User: How does this starting nanobody sit on its target, an acyltransferase from Sphingobacteriaceae?

Target: MANWLVKKIKNQFLKLQRKADAVKLKKFKATLKHCGEGTSIQLPVKFEGPEYISLGKNVSVNAFIHMWGHGGITIGDDCLIASHVSITSVTHDASAKLYRNTVIEKPVIIGNNVWIGSHAVILPGITIGDNAIVGAGAVVTKNVPPNAVVAGVPAKIIRSLN

Starting design: QVQLVESGGGLVQAGGSLRLSCTASGRTDGVYLMAWFRQAPGKERDRVSAINFSDGSTWYHDSVKGRFTISRDNAKNTVYLQMNSLKPEDTAVYYCAARSLLGSGPYKIKDYWGQGTQVTVSS

This is the structural model for those sequences.
């Protein structure tokens, strides 16, 4: 088969693939409680309860992010959420006889212009203030004030951006 | 499946009281939260109150705090909404909702809704 014909067939396939990907992403964004203008989502991601997840404007959501949204997850404008971040708004009762028989909902609220590094974990009930930076691999167990940089397991404030 | 049946709606004068009840039936062993929502004409459906069965915590919308009380009767799978000091602004269809953890296949959380009961508060 001539090189010209093979190239033409490949170009038609790529065009169809791009259309399918755009439809898939549009359908996924429509499942969210809110998805602001300019927000990008690099599939695949796994959002449980997406109808309880709100993303502001110009948020960058990278691949392999896992969210549990049933307790509420709100992310403000201009956030960068790196790959493999885990955010959960649901937990279990640590004092229960059987953990599996319990669900506790605690909302996660992330402000504007927050940068969350790859593989970070945001636990239920956490508020992260505007302009904060969460270091890669950090496990956030306490609220993060505005303009703070946190890192480690458990995450600690390592400096202020003020 | 979870079925929800509301009762206790009606017409009442401003300043009066009503008690709504909602009974859950079917596969209720995974239900961990029940809530009351309301929808007034021309408005979106809003959550009014909720009770979490796991830790007993309650939640109230600011517009009803101090006037409404949610409570639970575990033996009957029933939740109540005691509505006191009613105002014309409380006029709405009130819906019961239940949130359940489903244990088959991948774990999944699902919401169930009742049919609604009309509450009308006359001035």
């Amino acid at each position: 088969m001539a090189n010209w014909l093979v190239k033409k067939i490949k170009n038609q396939f790529l065009k169809l693939q791009r259309k399918a990907d755009a439809v898939k992403l549009k359908k996924f964004k429509a499942t969210l409680k809110h998805c602001g203008e300019g927000t990008s989502i690099q599939l695949p991601v796994k959002f449980e309860g997406p109808e309880y997840i709100s993303l502001g404007k110009n948020v960058s959501v990278n691949a392999f992010i896992h969210m549990w949204g049933h307790g509420g997850i709100t992310i403000g404008d201009d956030c960068l959420i790196a790959s493999h971040v885990s955010i959960t708004s649901v937990t279990h009762d640590a004092s229960a006889k059987l953990y599996r028989n319990t669900v506790i909902e605690k909302p996660v609220i992330i402000g504007n212009n927050v940068w969350i590094g790859s593989h970070a974990v945001i636990l239920p009930g956490i508020t992260i203030g505007d302009n904060a930076i969460v270091g890669a691999g950090a496990v956030v167990t306490k609220n993060v004030p505005p303009n703070a940089v946190v890192a480690g397991v458990p995450a600690k404030i390592i400096r202020s951006l003020n | 499946q979870v079925q929800l049946v509301e009762s206790g709606g009606g017409l009442v004068q401003a300043g009066g009281s009503l008690r709504l009840s909602c009974t859950a039936s079917g596969r209720t062993d995974g239900v961990y939260l029940m809530a009351w929502f309301r929808q007034a004409p021309g408005k979106e459906r809003d959550r009014v109150s909720a009770i979490n069965f796991s830790d007993g915590s309650t939640w109230y919308h600011d517009s009803v705090k101090g006037r409404f009380t949610i409570s639970r009767d575990n033996a009957k799978n029933t939740v109540y909404l005691q509505m006191n000091s009613l105002k014309p602004e409380d006029t709405a269809v009130y819906y019961c909702a239940a949130r359940s953890l489903l244990g088959s296949g991948p774990y999944k959380i699902k919401d169930y809704w009742g049919q609604g009961t009309q509450v009308t508060v006359s001035s």

Expert: It lies mostly against target loops. Binder Y32, in CDR1, packs against target V103 and E105 and hydrogen-bonds to E105. CDR2 follows target residues T102 to I104. In CDR3, R99 forms a salt bridge with target E105 and joins I109 and D111 around target Y52 and H70. Numbering is sequential along each chain, with no antibody scheme. All structures and effects here are model predictions, untested by experiment.

User: What does Y32L+L33G+I109S+D111N do to the binder?

Expert: The predicted effect is strongly negative, and the mutant has no reliable pose. It removes the tyrosine that engages target V103 and E105 and shrinks the side chain against target H70. Either could matter, but the substitutions cannot be judged separately here.

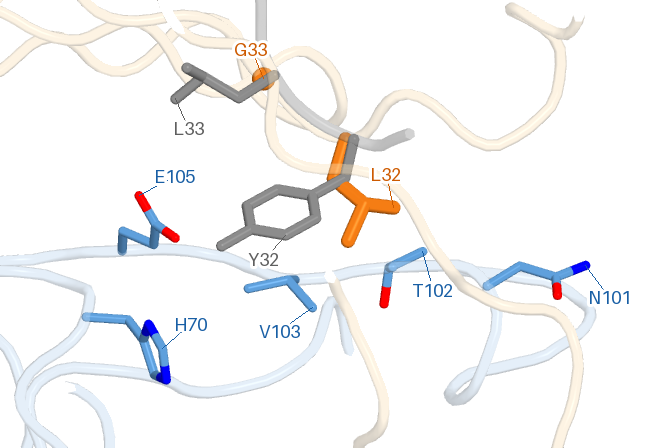
Y32L and L33G near target H70, V103 and E105, with old side chains gray, new ones orange and target residues blue. Throughout, dashed lines are the polar contacts of just the one model drawn; the text counts only contacts that most of the models share.

User: And Y32N+N52R+D55N+D111E?

Expert: Again the predicted effect is large and negative, with no dependable placement. Besides replacing binder Y32, it puts a long arginine where binder N52 hydrogen-bonds to the backbone of target V103. Crowding is possible, though the cause is unresolved.

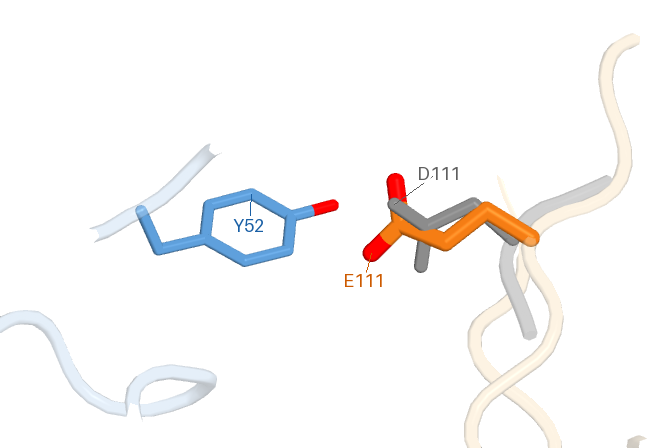
D111E beside target Y52, with the mutant laid onto the baseline pose.

User: What about D55L alone?

Expert: The predicted effect is neutral, so the baseline stays. This CDR2 position packs against target I104 as either aspartate or leucine, suggesting that its charge is dispensable. New CDR3 contacts with target H92 and V90 bring no net gain.

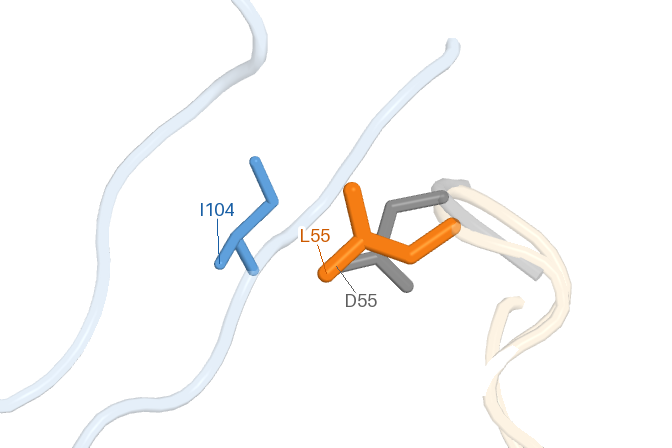
D55L beside target I104.

User: How does Y32M fare?

Expert: Its predicted effect is sharply negative: this single substitution leaves no credible pose. Methionine is hydrophobic but lacks the flat ring and hydroxyl, so the combination of packing on target V103 and hydrogen bonding to E105 probably matters. That loss could also account for the other mutants lacking Y32.

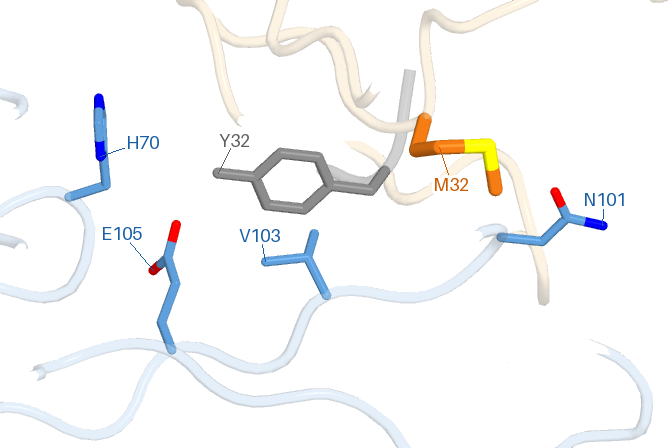
Y32M near target H70, N101, V103 and E105.

User: What happens with I109Y?

Expert: The predicted effect is positive, and this becomes the baseline. Isoleucine only packs against target H70, whereas tyrosine also hydrogen-bonds to it, which plausibly suits a polar histidine ring better.

The pose shifts too. Binder N52 and S54 release the backbone of target V103, while binder L33 packs against target E105. Framework R47 gains a salt bridge to E105 and a hydrogen bond to the target backbone at G71.

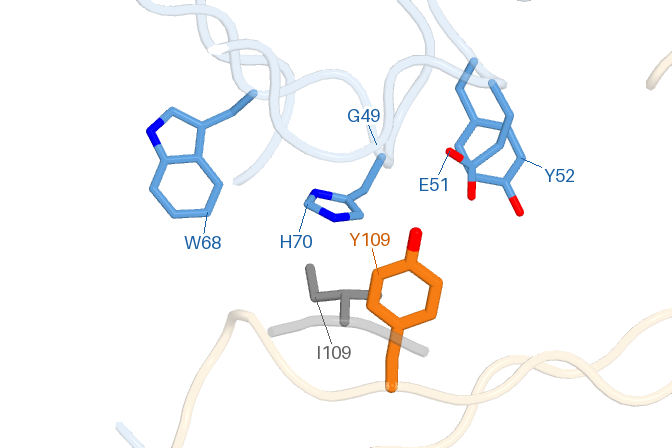
I109Y among target Y52, W68 and H70.

User: Does L101M change anything?

Expert: The predicted effect is negligible, and it is not kept. Methionine retains this CDR3 position's contact with target V103 and adds N101. Nearby binder S104 and P106 gain contacts, but R47 loses its bond to target G71, so the changes may cancel.

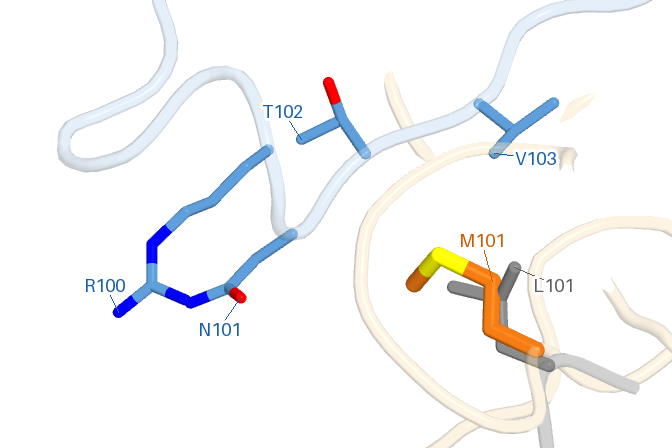
L101M beside target R100 through V103.

User: What about Y32G+S104D?

Expert: The predicted effect is heavily negative, with no trustworthy pose. Glycine leaves no side chain to meet target V103 and E105. Binder S104 only grazes target R100 in the baseline, and any contribution from aspartate there is obscured.

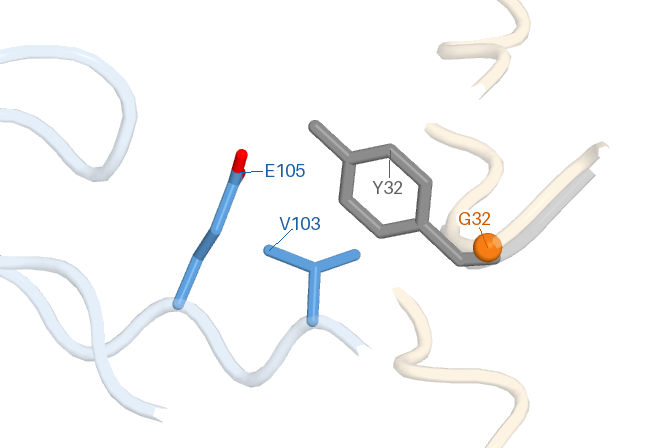
Y32G near target V103 and E105.

User: And L33A+N52S+Y109F+D111E?

Expert: This has a negative predicted effect. Binder A33 loses the packing against target E105, and S52 lacks the asparagine's bond to that residue's backbone. Binder F109 still packs against target H70 but has no hydroxyl to bond with it. Binder E111 keeps the hydrogen bond to target Y52, while R99 loses its own. These losses may add up, but none is isolated.

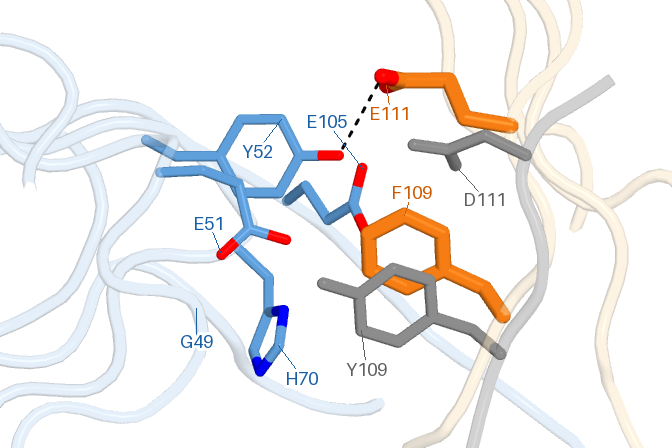
Y109F and D111E near target Y52, H70 and E105.

User: How does S54N+Y107F do?

Expert: A large negative effect is predicted, and the pose becomes uncertain. In the baseline, binder S54 hydrogen-bonds to target D93 and packs against D93 and I104, while binder Y107 rests on target W68. Asparagine may be too big for that spot, or the missing tyrosine hydroxyl may matter.

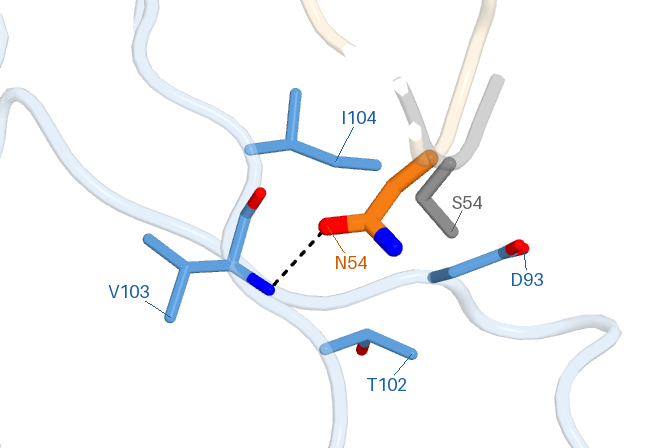
S54N among target D93, T102, V103 and I104.

User: What comes of L33Y+D111E?

Expert: The predicted effect is positive, and both substitutions enter the baseline. Binder Y33 still packs against target E105, and E111 still hydrogen-bonds to target Y52. The differences lie in the framework: the R45 backbone bonds to target K33 and D46 forms a salt bridge with it, while R47 loses its bridge to target E105. The larger side chains may seat the binder differently, though neither can take sole credit.

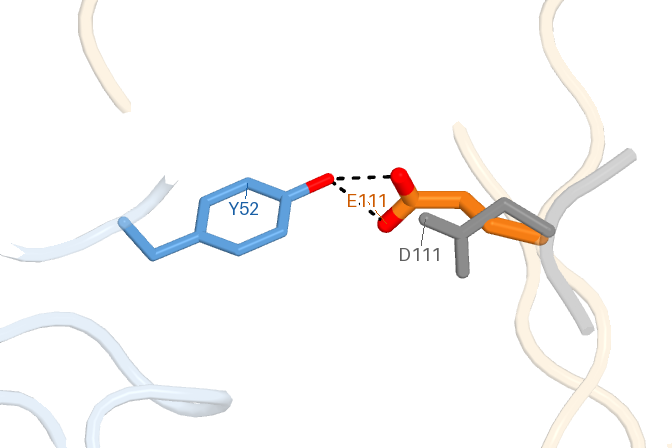
D111E beside target Y52.

User: What about Y32R+R99Y?

Expert: The predicted effect is strongly negative, with no convincing pose. Both binder residues engage target E105, and R99 also packs against target Y52 and bonds to the H70 backbone. An arginine at position 32 could pair with glutamate in principle, but it does not appear to compensate.

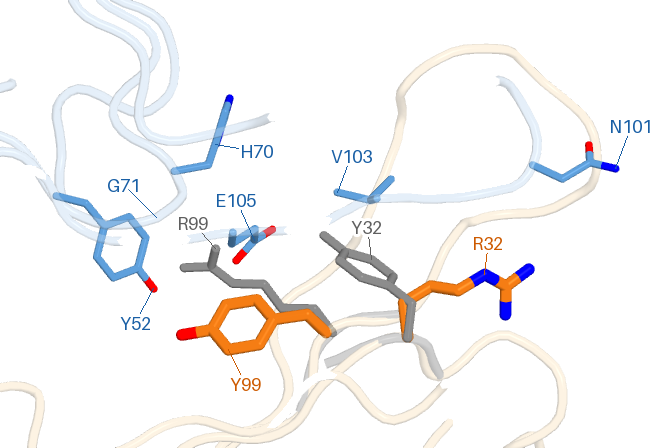
R99Y and Y32R near target Y52, H70, V103 and E105, with the mutant laid onto the baseline pose.

User: And G56S+S100A+L101M+G103D?

Expert: Here the predicted effect is positive, making this mutant the baseline. Binder M101 packs against target N101 and T102, where leucine only brushes N101 and V103. Binder R47 gains contacts with target H70 and G71, and binder P106 with target H92. The other substituted positions make no lasting target contact. Since L101M alone is neutral in an earlier baseline, they may help by shaping the loops, but the contacts cannot establish that.

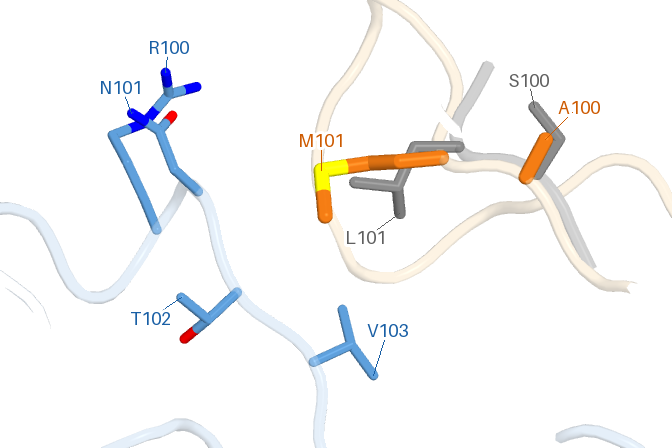
L101M and S100A near target R100 through V103.

User: What does S54H+E111D do?

Expert: Its predicted effect is markedly negative. Binder H54 loses the serine's contacts with target D93 and bonds to the V103 backbone instead. Binder D111 still reaches target Y52, and R99 gains contacts, but framework F37 leaves target Y52 and R47 leaves H70 and G71. A bulkier residue at 54, a shorter one at 111, or both may unsettle the fit.

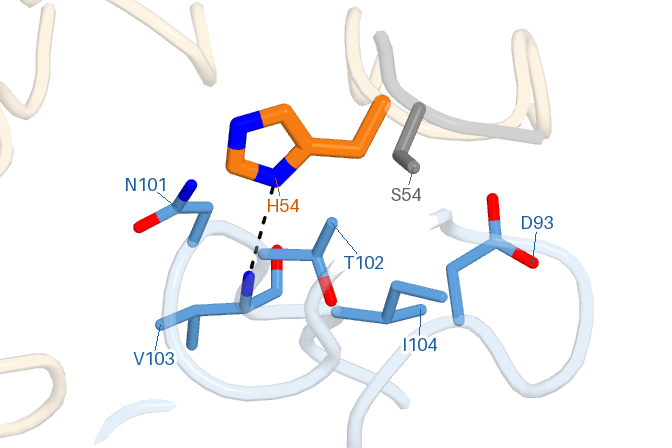
S54H among target D93 and N101 through I104.

User: How about V31I+Y33L+M101L+Y109I?

Expert: The predicted effect is negative by a wide margin. Binder I109 cannot hydrogen-bond to target H70, L101 trades target T102 for V103, and L33 still meets target E105. Binder I31 makes no steady contact. Framework contacts with target K33, Y52 and G71 disappear, although R47 regains its salt bridge. Undoing several retained substitutions together probably explains the drop.

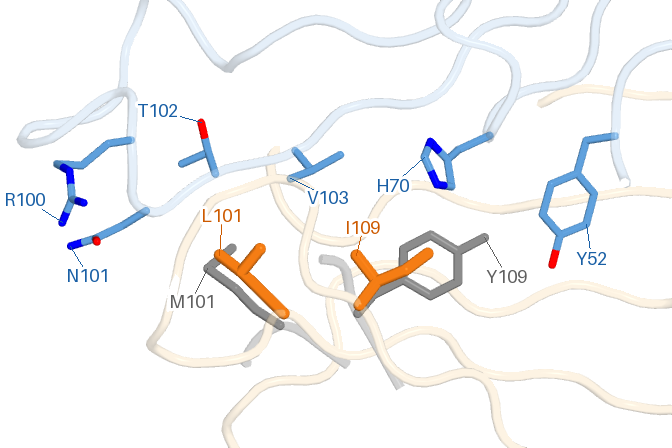
M101L and Y109I near target Y52, H70 and R100 through V103.

User: And P106A+E111Q?

Expert: The predicted effect is negative, so the baseline stands. Alanine loses the packing of binder P106 against target H92 and R100, and may loosen CDR3. Binder Q111 keeps the hydrogen bond to target Y52, and R99 gains one. The proline is therefore a plausible cause, though the lost charge could contribute.

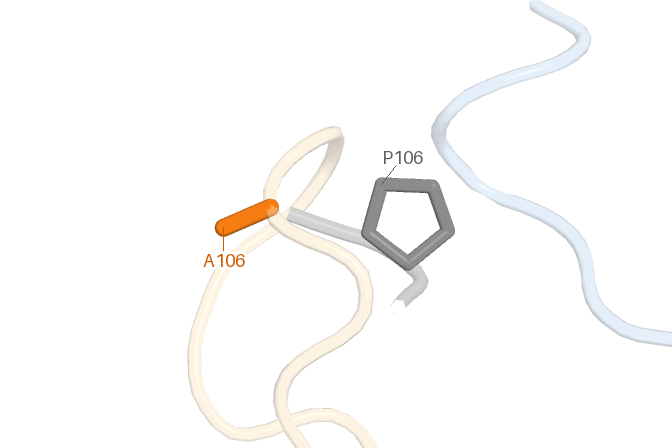
P106A with the baseline binder laid onto the mutant's pose, and no target residue near enough to draw.

User: Which design comes out best overall?

Expert: The one carrying L33Y+G56S+S100A+L101M+G103D+I109Y+D111E. It is predicted to be far better than the start, and its modelled interface is confident.

Final design: QVQLVESGGGLVQAGGSLRLSCTASGRTDGVYYMAWFRQAPGKERDRVSAINFSDSSTWYHDSVKGRFTISRDNAKNTVYLQMNSLKPEDTAVYYCAARAMLDSGPYKYKEYWGQGTQVTVSS

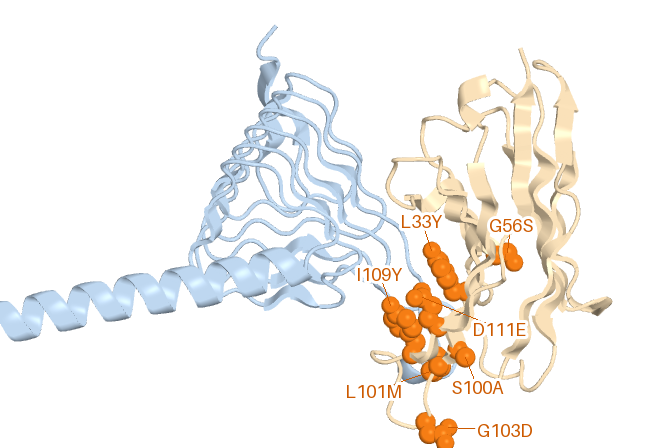
The final complex, with the target pale blue, the binder pale orange and the substituted side chains as orange spheres.

User: What does this target want from a binder?

Expert: The predictions most clearly favor two binder tyrosines that both pack and hydrogen-bond: Y32 at target V103 and E105, and Y109 at target H70. Every mutant replacing Y32 loses a reliable pose.

Evidence from combined substitutions is less certain. It favors binder R99 bridging to target E105, a small hydrogen-bonding serine at 54 against target D93, and proline at 106 against target H92 and R100. The best model also has binder Y33 on target E105, M101 on target N101 and T102, and E111 bonded to target Y52, with the framework reaching target K33, Y52 and G71. Binder position 55 tolerates aspartate or leucine in the starting design.

The predictions argue against replacing Y32, removing the hydroxyl at 109, enlarging S54, or giving up the framework contacts.